Side-chain recognition between a minibinder and the RE1-silencing transcription factor

The target was the RE1-silencing transcription factor of Cacopsylla melanoneura.

Target sequence: MSISESYECIHCQNFHSSNVDHLVEHGQTCLSVSRPDLFRYKFVCFACTYYTYLKSNMIRHIRSHFGDKPFKCQFCDYSSVENRSLKIHLRKKHSVTDE

Starting minibinder sequence: NQQEEDEGLSPEERKDKYTARVMDVMEAILYKIFPRIDAELEAAGDTSIAARKRAYEAAEKVALKVAQKYIEKGEQPLDFDEIEKILVEELKKQ

A model of the two together, with the target as the first chain:
């Protein structure tokens, strides 16, 4: 599929973004996330199981995924400081091509 | 692009950590208050999702206001019970 600089939601695998705010907004609405409790699961992280009611807490959390290595592999825990490195990783470890 | 301080954390890093602590405390307080809101709505016969969302949003707004005041004052010990009391009293004004 897409091999862009964006981060993919691990829950639905059908949403991509490089923008923290868009990733947070997706975490409010992703249909593949189980939300047993409407208030505690208002925001769910695209890359792990973290959830919170407070938007600012989710923003801070998602930025920690970006940390020093903003380009995160959607298939495993690999991340890198450069998109090129992620593309190489995807080819080598997951047989993904640049289409 | 960070401003570093000799104590191992830059002033900006310390401010960010304190801000995160304040927000974590606010989240914990909200999670303690939300069941009370649910119980009050149930007792009043109004268990609609819309009513719960409105009440939770009102509590969130108050929590953010209280949080901002703690952040503006600068780093200080955070007393959970004191902050909860302030938040609850402010909610009663809503």
């Amino acid at each position: 599929m897409s091999i862009s600089e964006s981060y993919e939601c691990i829950h639905c695998q059908n949403f991509h973004s490089s923008n923290v705010d868009h990733l947070v907004e997706h975490g409010q609405t992703c249909l593949s996330v189980s939300r047993p409790d409407l208030f505690r699961y208002k925001f769910v992280c695209f890359a792990c199981t973290y959830y919170t009611y407070l938007k600012s807490n989710m923003i801070r959390h998602i930025r920690s995924h970006f940390g020093d290595k903003p380009f995160k592999c959607q298939f495993c825990d690999y991340s890198s400081v450069e998109n090129r490195s992620l593309k190489i990783h995807l080819r080598k470890k997951h047989s993904v091509t640049d289409e | 692009n960070q401003q570093e301080e000799d104590e191992g954390l830059s002033p900006e890093e310390r401010k960010d950590k304190y801000t995160a602590r304040v927000m974590d405390v606010m989240e914990a307080i909200l999670y303690k208050i939300f069941p009370r809101i649910d119980a009050e709505l149930e007792a009043a016969g109004d268990t609609s999702i819309a009513a719960r969302k409105r009440a939770y949003e009102a509590a969130e707004k108050v929590a953010l206001k209280v949080a901002q005041k703690y952040i503006e004052k600068g780093e200080q010990p955070l007393d959970f019970d004191e902050i909860e009391k302030i938040l609850v009293e402010e909610l009663k004004k809503q």

Every structure and every verdict on binding came from computation, not measurement.

The first design combined D24→V and E27→D in the binder's first helix, and predicted binding was reduced. Originally, D24 formed a salt bridge with target R60, while E27 hydrogen-bonded to target T52 and N57. The variant could not be placed reliably, but valine lacks the charge for that bridge, and the shorter aspartate may have fallen short of its partners. The starting design remained the baseline.

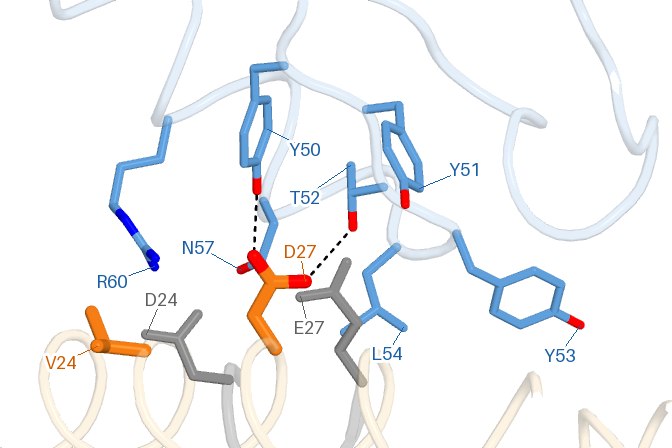
D24→V and E27→D near target T52, N57 and R60, with old side chains gray, new ones orange and target residues blue. Here and below, any dashes link polar atoms that lie close in one sampled model; only those that persist from model to model count as bonds in the text.

Pairing A20→S with F34→Y, also in the first helix, was strongly disfavored by the calculation. Binder A20 had rested against target R60, and F34 against target Y53. Each substitution added a hydroxyl that might be costly to bury, although the new binding geometry was too uncertain to implicate either.

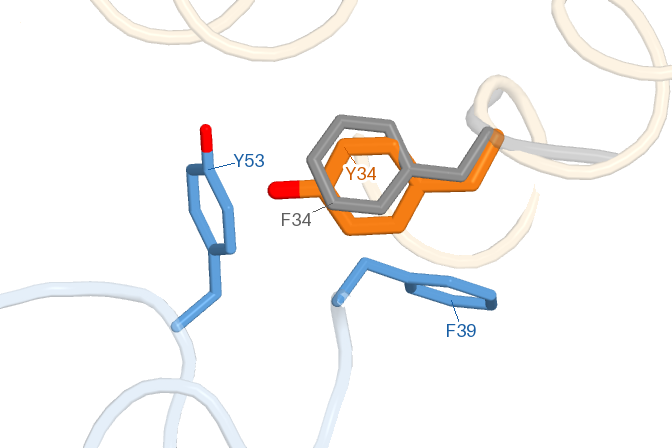
F34→Y, overlaid on the baseline pose, beside target F39 and Y53.

A20→I together with E60→K, in the second helix, greatly reduced predicted binding. No dependable arrangement of the complex emerged. Isoleucine may have crowded target R60, or lysine may have been unsuitable where binder E60 had lain against target Y53 and L54.

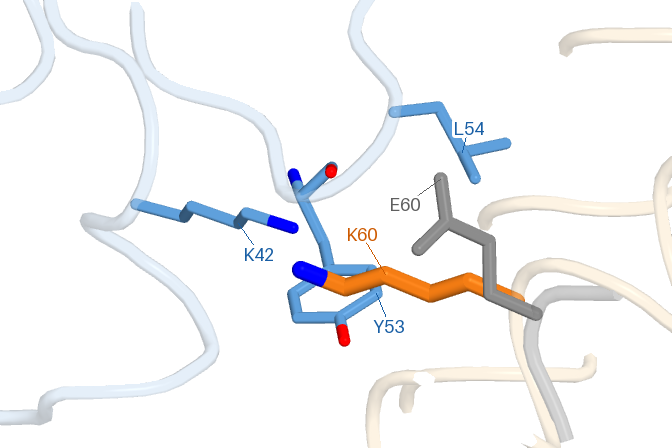
E60→K, overlaid on the baseline pose, with target K42, Y53 and L54.

On its own, F34→L was expected to reduce affinity. Leucine kept the position hydrophobic but removed the ring that had met target Y53. Its own contacts could not be assigned, so a preference for a broad aromatic surface was only an inference.

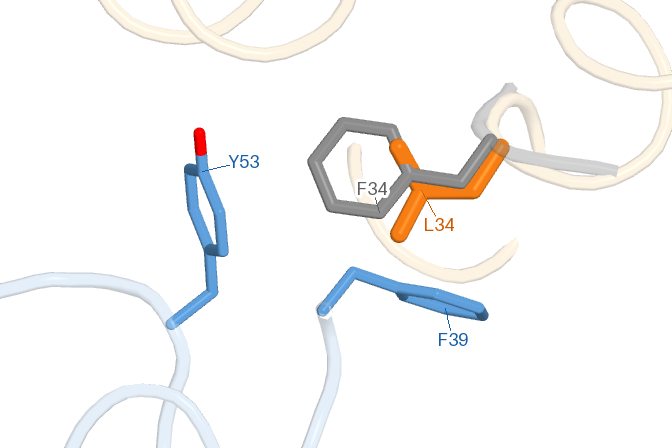
F34→L, superimposed on the baseline pose, near target F39 and Y53.

The substitution Y56→F in the second helix improved predicted binding. Tyrosine had touched target F39, whereas phenylalanine touched both F39 and Y53. The binder also shifted, gaining hydrogen bonds from its M23 backbone to target N57 and from E27 to target Y50, and bringing M26 against target L54. Removing the hydroxyl plausibly let the ring settle between the target's aromatic side chains and seated the first helix better. This design became the baseline.

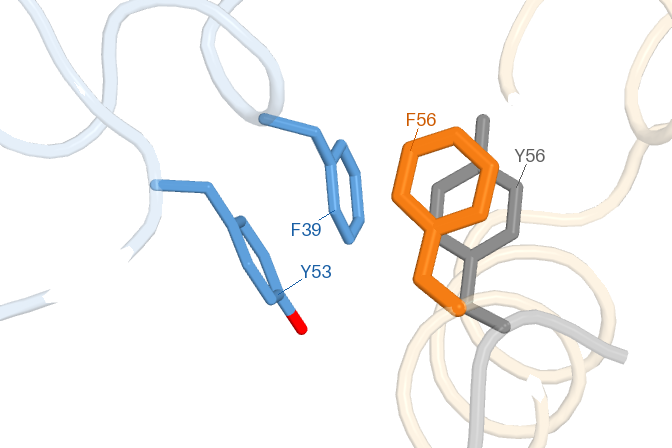
Y56→F with target F39 and Y53, the earlier binder overlaid on the new pose.

When M23→E was combined with F34→L in the first helix, predicted binding fell sharply. Binder M23 had bonded to target N57 through its backbone, and F34 had contacted target R40 and Y53. Glutamate could in principle keep a backbone bond, but the model gave no trustworthy placement. Since leucine had already been disfavored, the effect of M23→E remained unresolved.

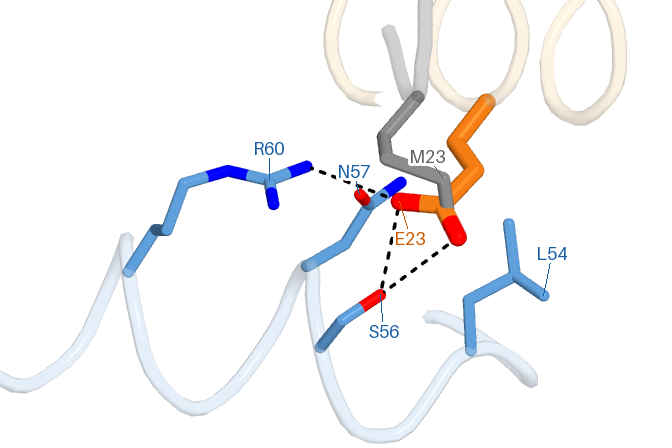
M23→E among target L54, S56, N57 and R60.

The next design carried E5→S in a loop and M26→H in the first helix, and the calculation strongly disfavored it. Binder E5 had only grazed target Y78, while M26 had leaned on target L54. Putting a polar ring beside that leucine seemed the likelier cause, though the substitutions were not separated and their new contacts were uncertain.

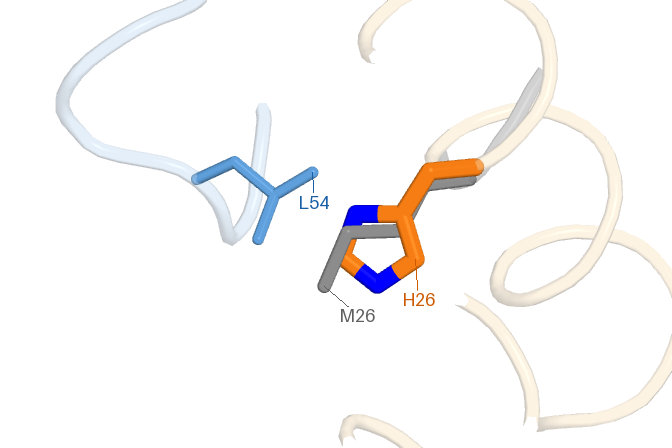
M26→H, overlaid on the baseline pose, next to target L54.

A20→D in the first helix and I49→F in the second were together expected to enhance affinity. Aspartate kept alanine's contact with target R60 and added a salt bridge and a backbone hydrogen bond to it. Phenylalanine, like isoleucine before it, lay against target F39. Charge pairing, aromatic packing or both could have accounted for the gain, and both substitutions entered the baseline.

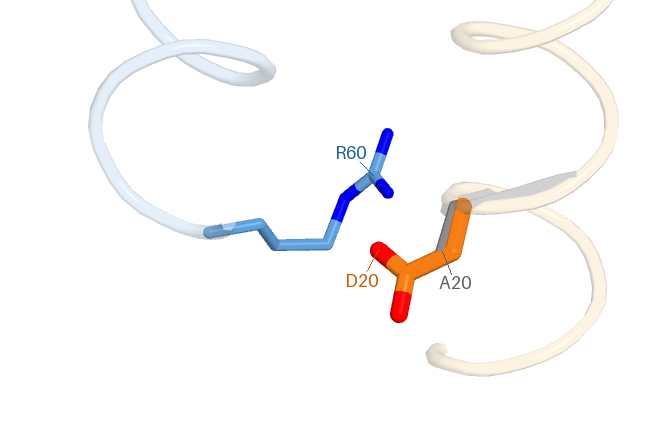
A20→D beside target R60, the earlier binder overlaid on the new pose.

With E60→R alone, predicted binding was greatly reduced. The baseline glutamate had both touched and hydrogen-bonded to target Y53, whereas the arginine variant found no convincing fit. Together with the earlier lysine design, this suggested that a positive side chain was a poor replacement for a hydrogen-bond acceptor facing this rather basic target surface.

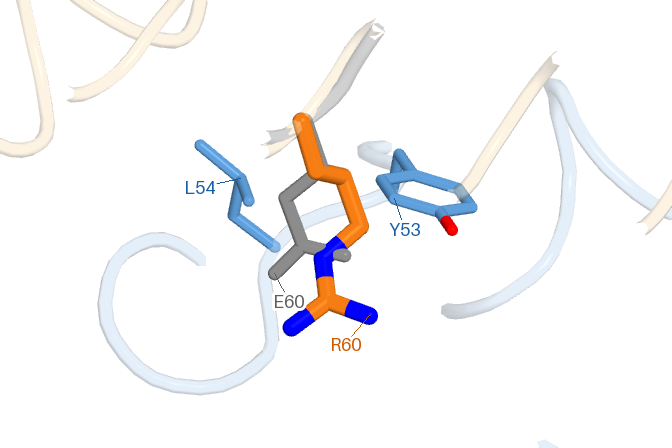
E60→R, superimposed on the baseline pose, near target Y53 and L54.

Y31→H, in the first helix, was expected to reduce affinity substantially. Tyrosine had hydrogen-bonded to the target backbone at R40 and Y53 while nestling among R40, Y51, T52 and Y53. Histidine reached only target Y51, touching it and bonding to its backbone. As the binder moved, its L30 traded target L54 for Y53, its F34 left Y53, and its F56 met target R40. The smaller ring apparently could not span the site that tyrosine had filled.

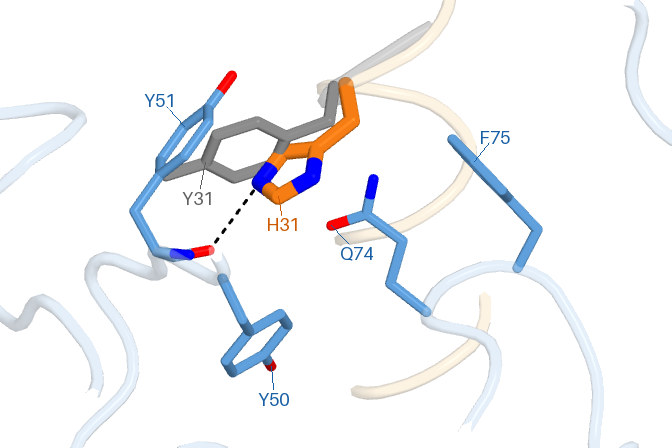
Y31→H with target Y50, Y51, Q74 and F75, the earlier binder overlaid on the new pose.

Farther along the same helix, P35→D was favored by the calculation. Proline had scarcely reached target R40, but aspartate formed a salt bridge with it. That pairing seemed to outweigh the loss of the backbone hydrogen bond between binder D20 and target R60, and of the contacts from binder M23 and M26 to target L54. The substitution was carried forward.

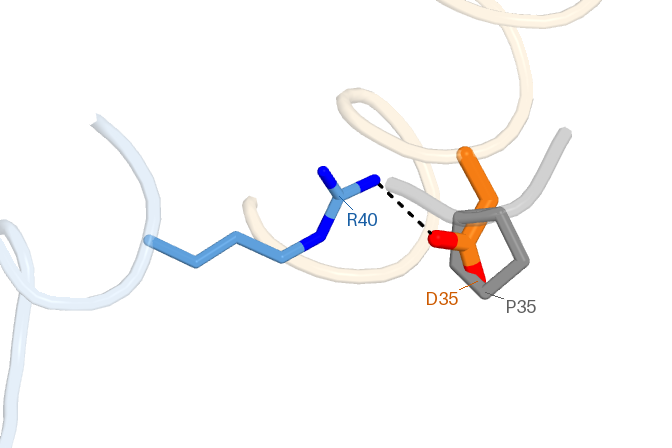
P35→D next to target R40.

K53→E in the second helix left predicted binding essentially unchanged. Both side chains rested on target F39, probably through their methylene groups, which would explain the indifference to terminal charge. The baseline kept lysine.

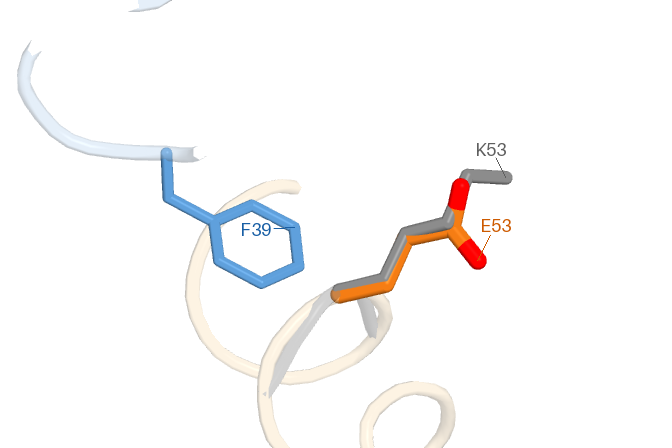
K53→E beside target F39, the earlier binder overlaid on the new pose.

Tested on this later baseline, F34→L reduced predicted binding. Leucine preserved the backbone hydrogen bond and packing with target R40 but lost target Y53, and binder E27 lost its hydrogen bond to target N57. This supported the inference that the phenyl ring supplied a reach that leucine lacked.

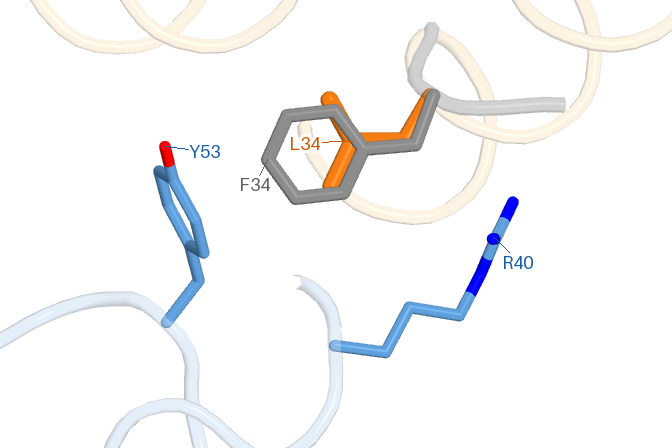
F34→L with target R40 and Y53.

D20→A and F56→Y restored two starting residues, a combination that was strongly disfavored by the calculation. Alanine still touched target R60 but gave up the salt bridge, and tyrosine stayed against target F39. Binder E27 lost its bond to target Y50, while Y31 lost its bond to the target R40 backbone and its contact with Y51. A hydrogen bond gained between binder E60 and target Y53 evidently did not compensate. Either reversal could have contributed.

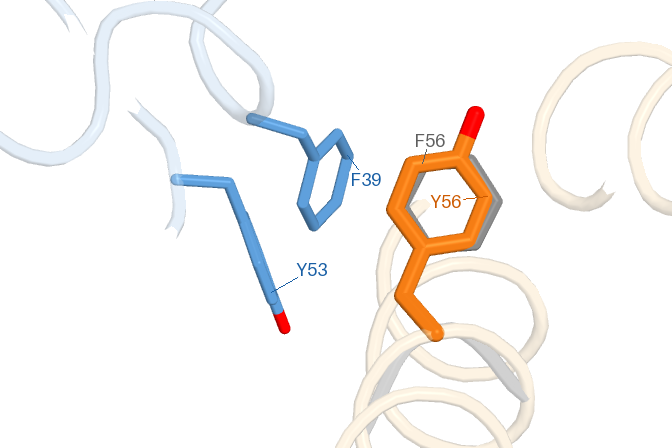
F56→Y near target F39 and Y53, the earlier binder overlaid on the new pose.

For E27→I, the calculation indicated a large reduction in affinity. Glutamate had hydrogen-bonded to target Y50, T52 and N57, whereas isoleucine lay against Y53 and L54. Binder L30 lost its contact with target L54, although E60 gained a bond to target Y53. Hydrophobic contact appeared unable to replace the polar network, and the earlier aspartate design was consistent with a need for length as well.

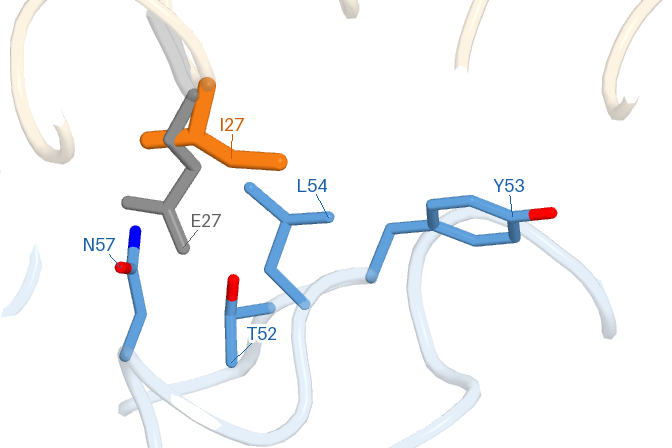
E27→I among target T52, Y53, L54 and N57, the earlier binder overlaid on the new pose.

In a design joining D24→L with F34→W, predicted binding was greatly reduced. Leucine touched target N57 in place of the salt bridge to R60. Tryptophan contacted target F39 as well as R40 and Y53, but the backbone hydrogen bond to R40 disappeared. In the shifted complex, binder M23 gained target L54 and lost its bond to N57, and binder L30 left L54. Binder E27 exchanged its bond to target Y50 for contact with T52 and a bond to the Y53 backbone. The missing charge, the bulkier ring or both may have displaced the helix.

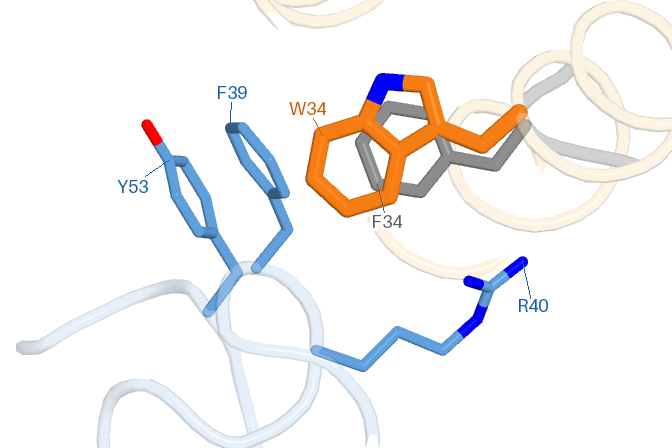
F34→W with target F39, R40 and Y53, the earlier binder overlaid on the new pose.

The best design overall carried A20→D, P35→D, I49→F and Y56→F. Its predicted binding was greatly improved over the start, and its interface was modelled with confidence.

Final minibinder sequence: NQQEEDEGLSPEERKDKYTDRVMDVMEAILYKIFDRIDAELEAAGDTSFAARKRAFEAAEKVALKVAQKYIEKGEQPLDFDEIEKILVEELKKQ

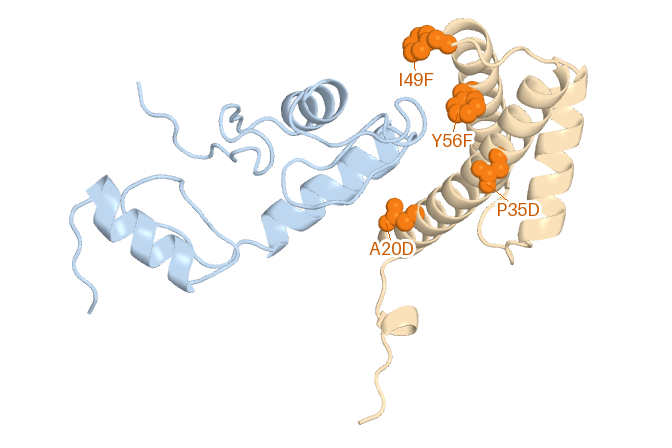
The whole final complex, with the target pale blue, the binder pale orange and side chains that differ from the start as orange spheres.

For this target, the predictions favored a first helix that presented acids to two arginines: binder D20 and D24 to target R60, and binder D35 and D38 to target R40. Of these, only D35 was tested alone. Between them, binder position 27 called for a long hydrogen-bond acceptor, glutamate, to reach target Y50, T52 and N57. Position 31 called for tyrosine to engage the target backbone, and position 34 for phenylalanine against target R40 and Y53, with binder L30 supplying hydrophobic contact nearby.

On the second helix, the predictions favored nonpolar surface around target F39, with phenylalanine preferred to tyrosine at binder position 56. Phenylalanine at position 49 was favored in company with D20, position 53 accepted either lysine or glutamate, and position 60 fared best as glutamate beside target Y53. The clearest changes to avoid were a positive charge at binder position 60, a hydrophobic replacement at 27, a smaller ring at 31 and loss of the ring at 34. Tyrosine or tryptophan at 34, hydrophobic residues at 24 and histidine at 26 were also disfavored by the calculation, but were seen only alongside other substitutions.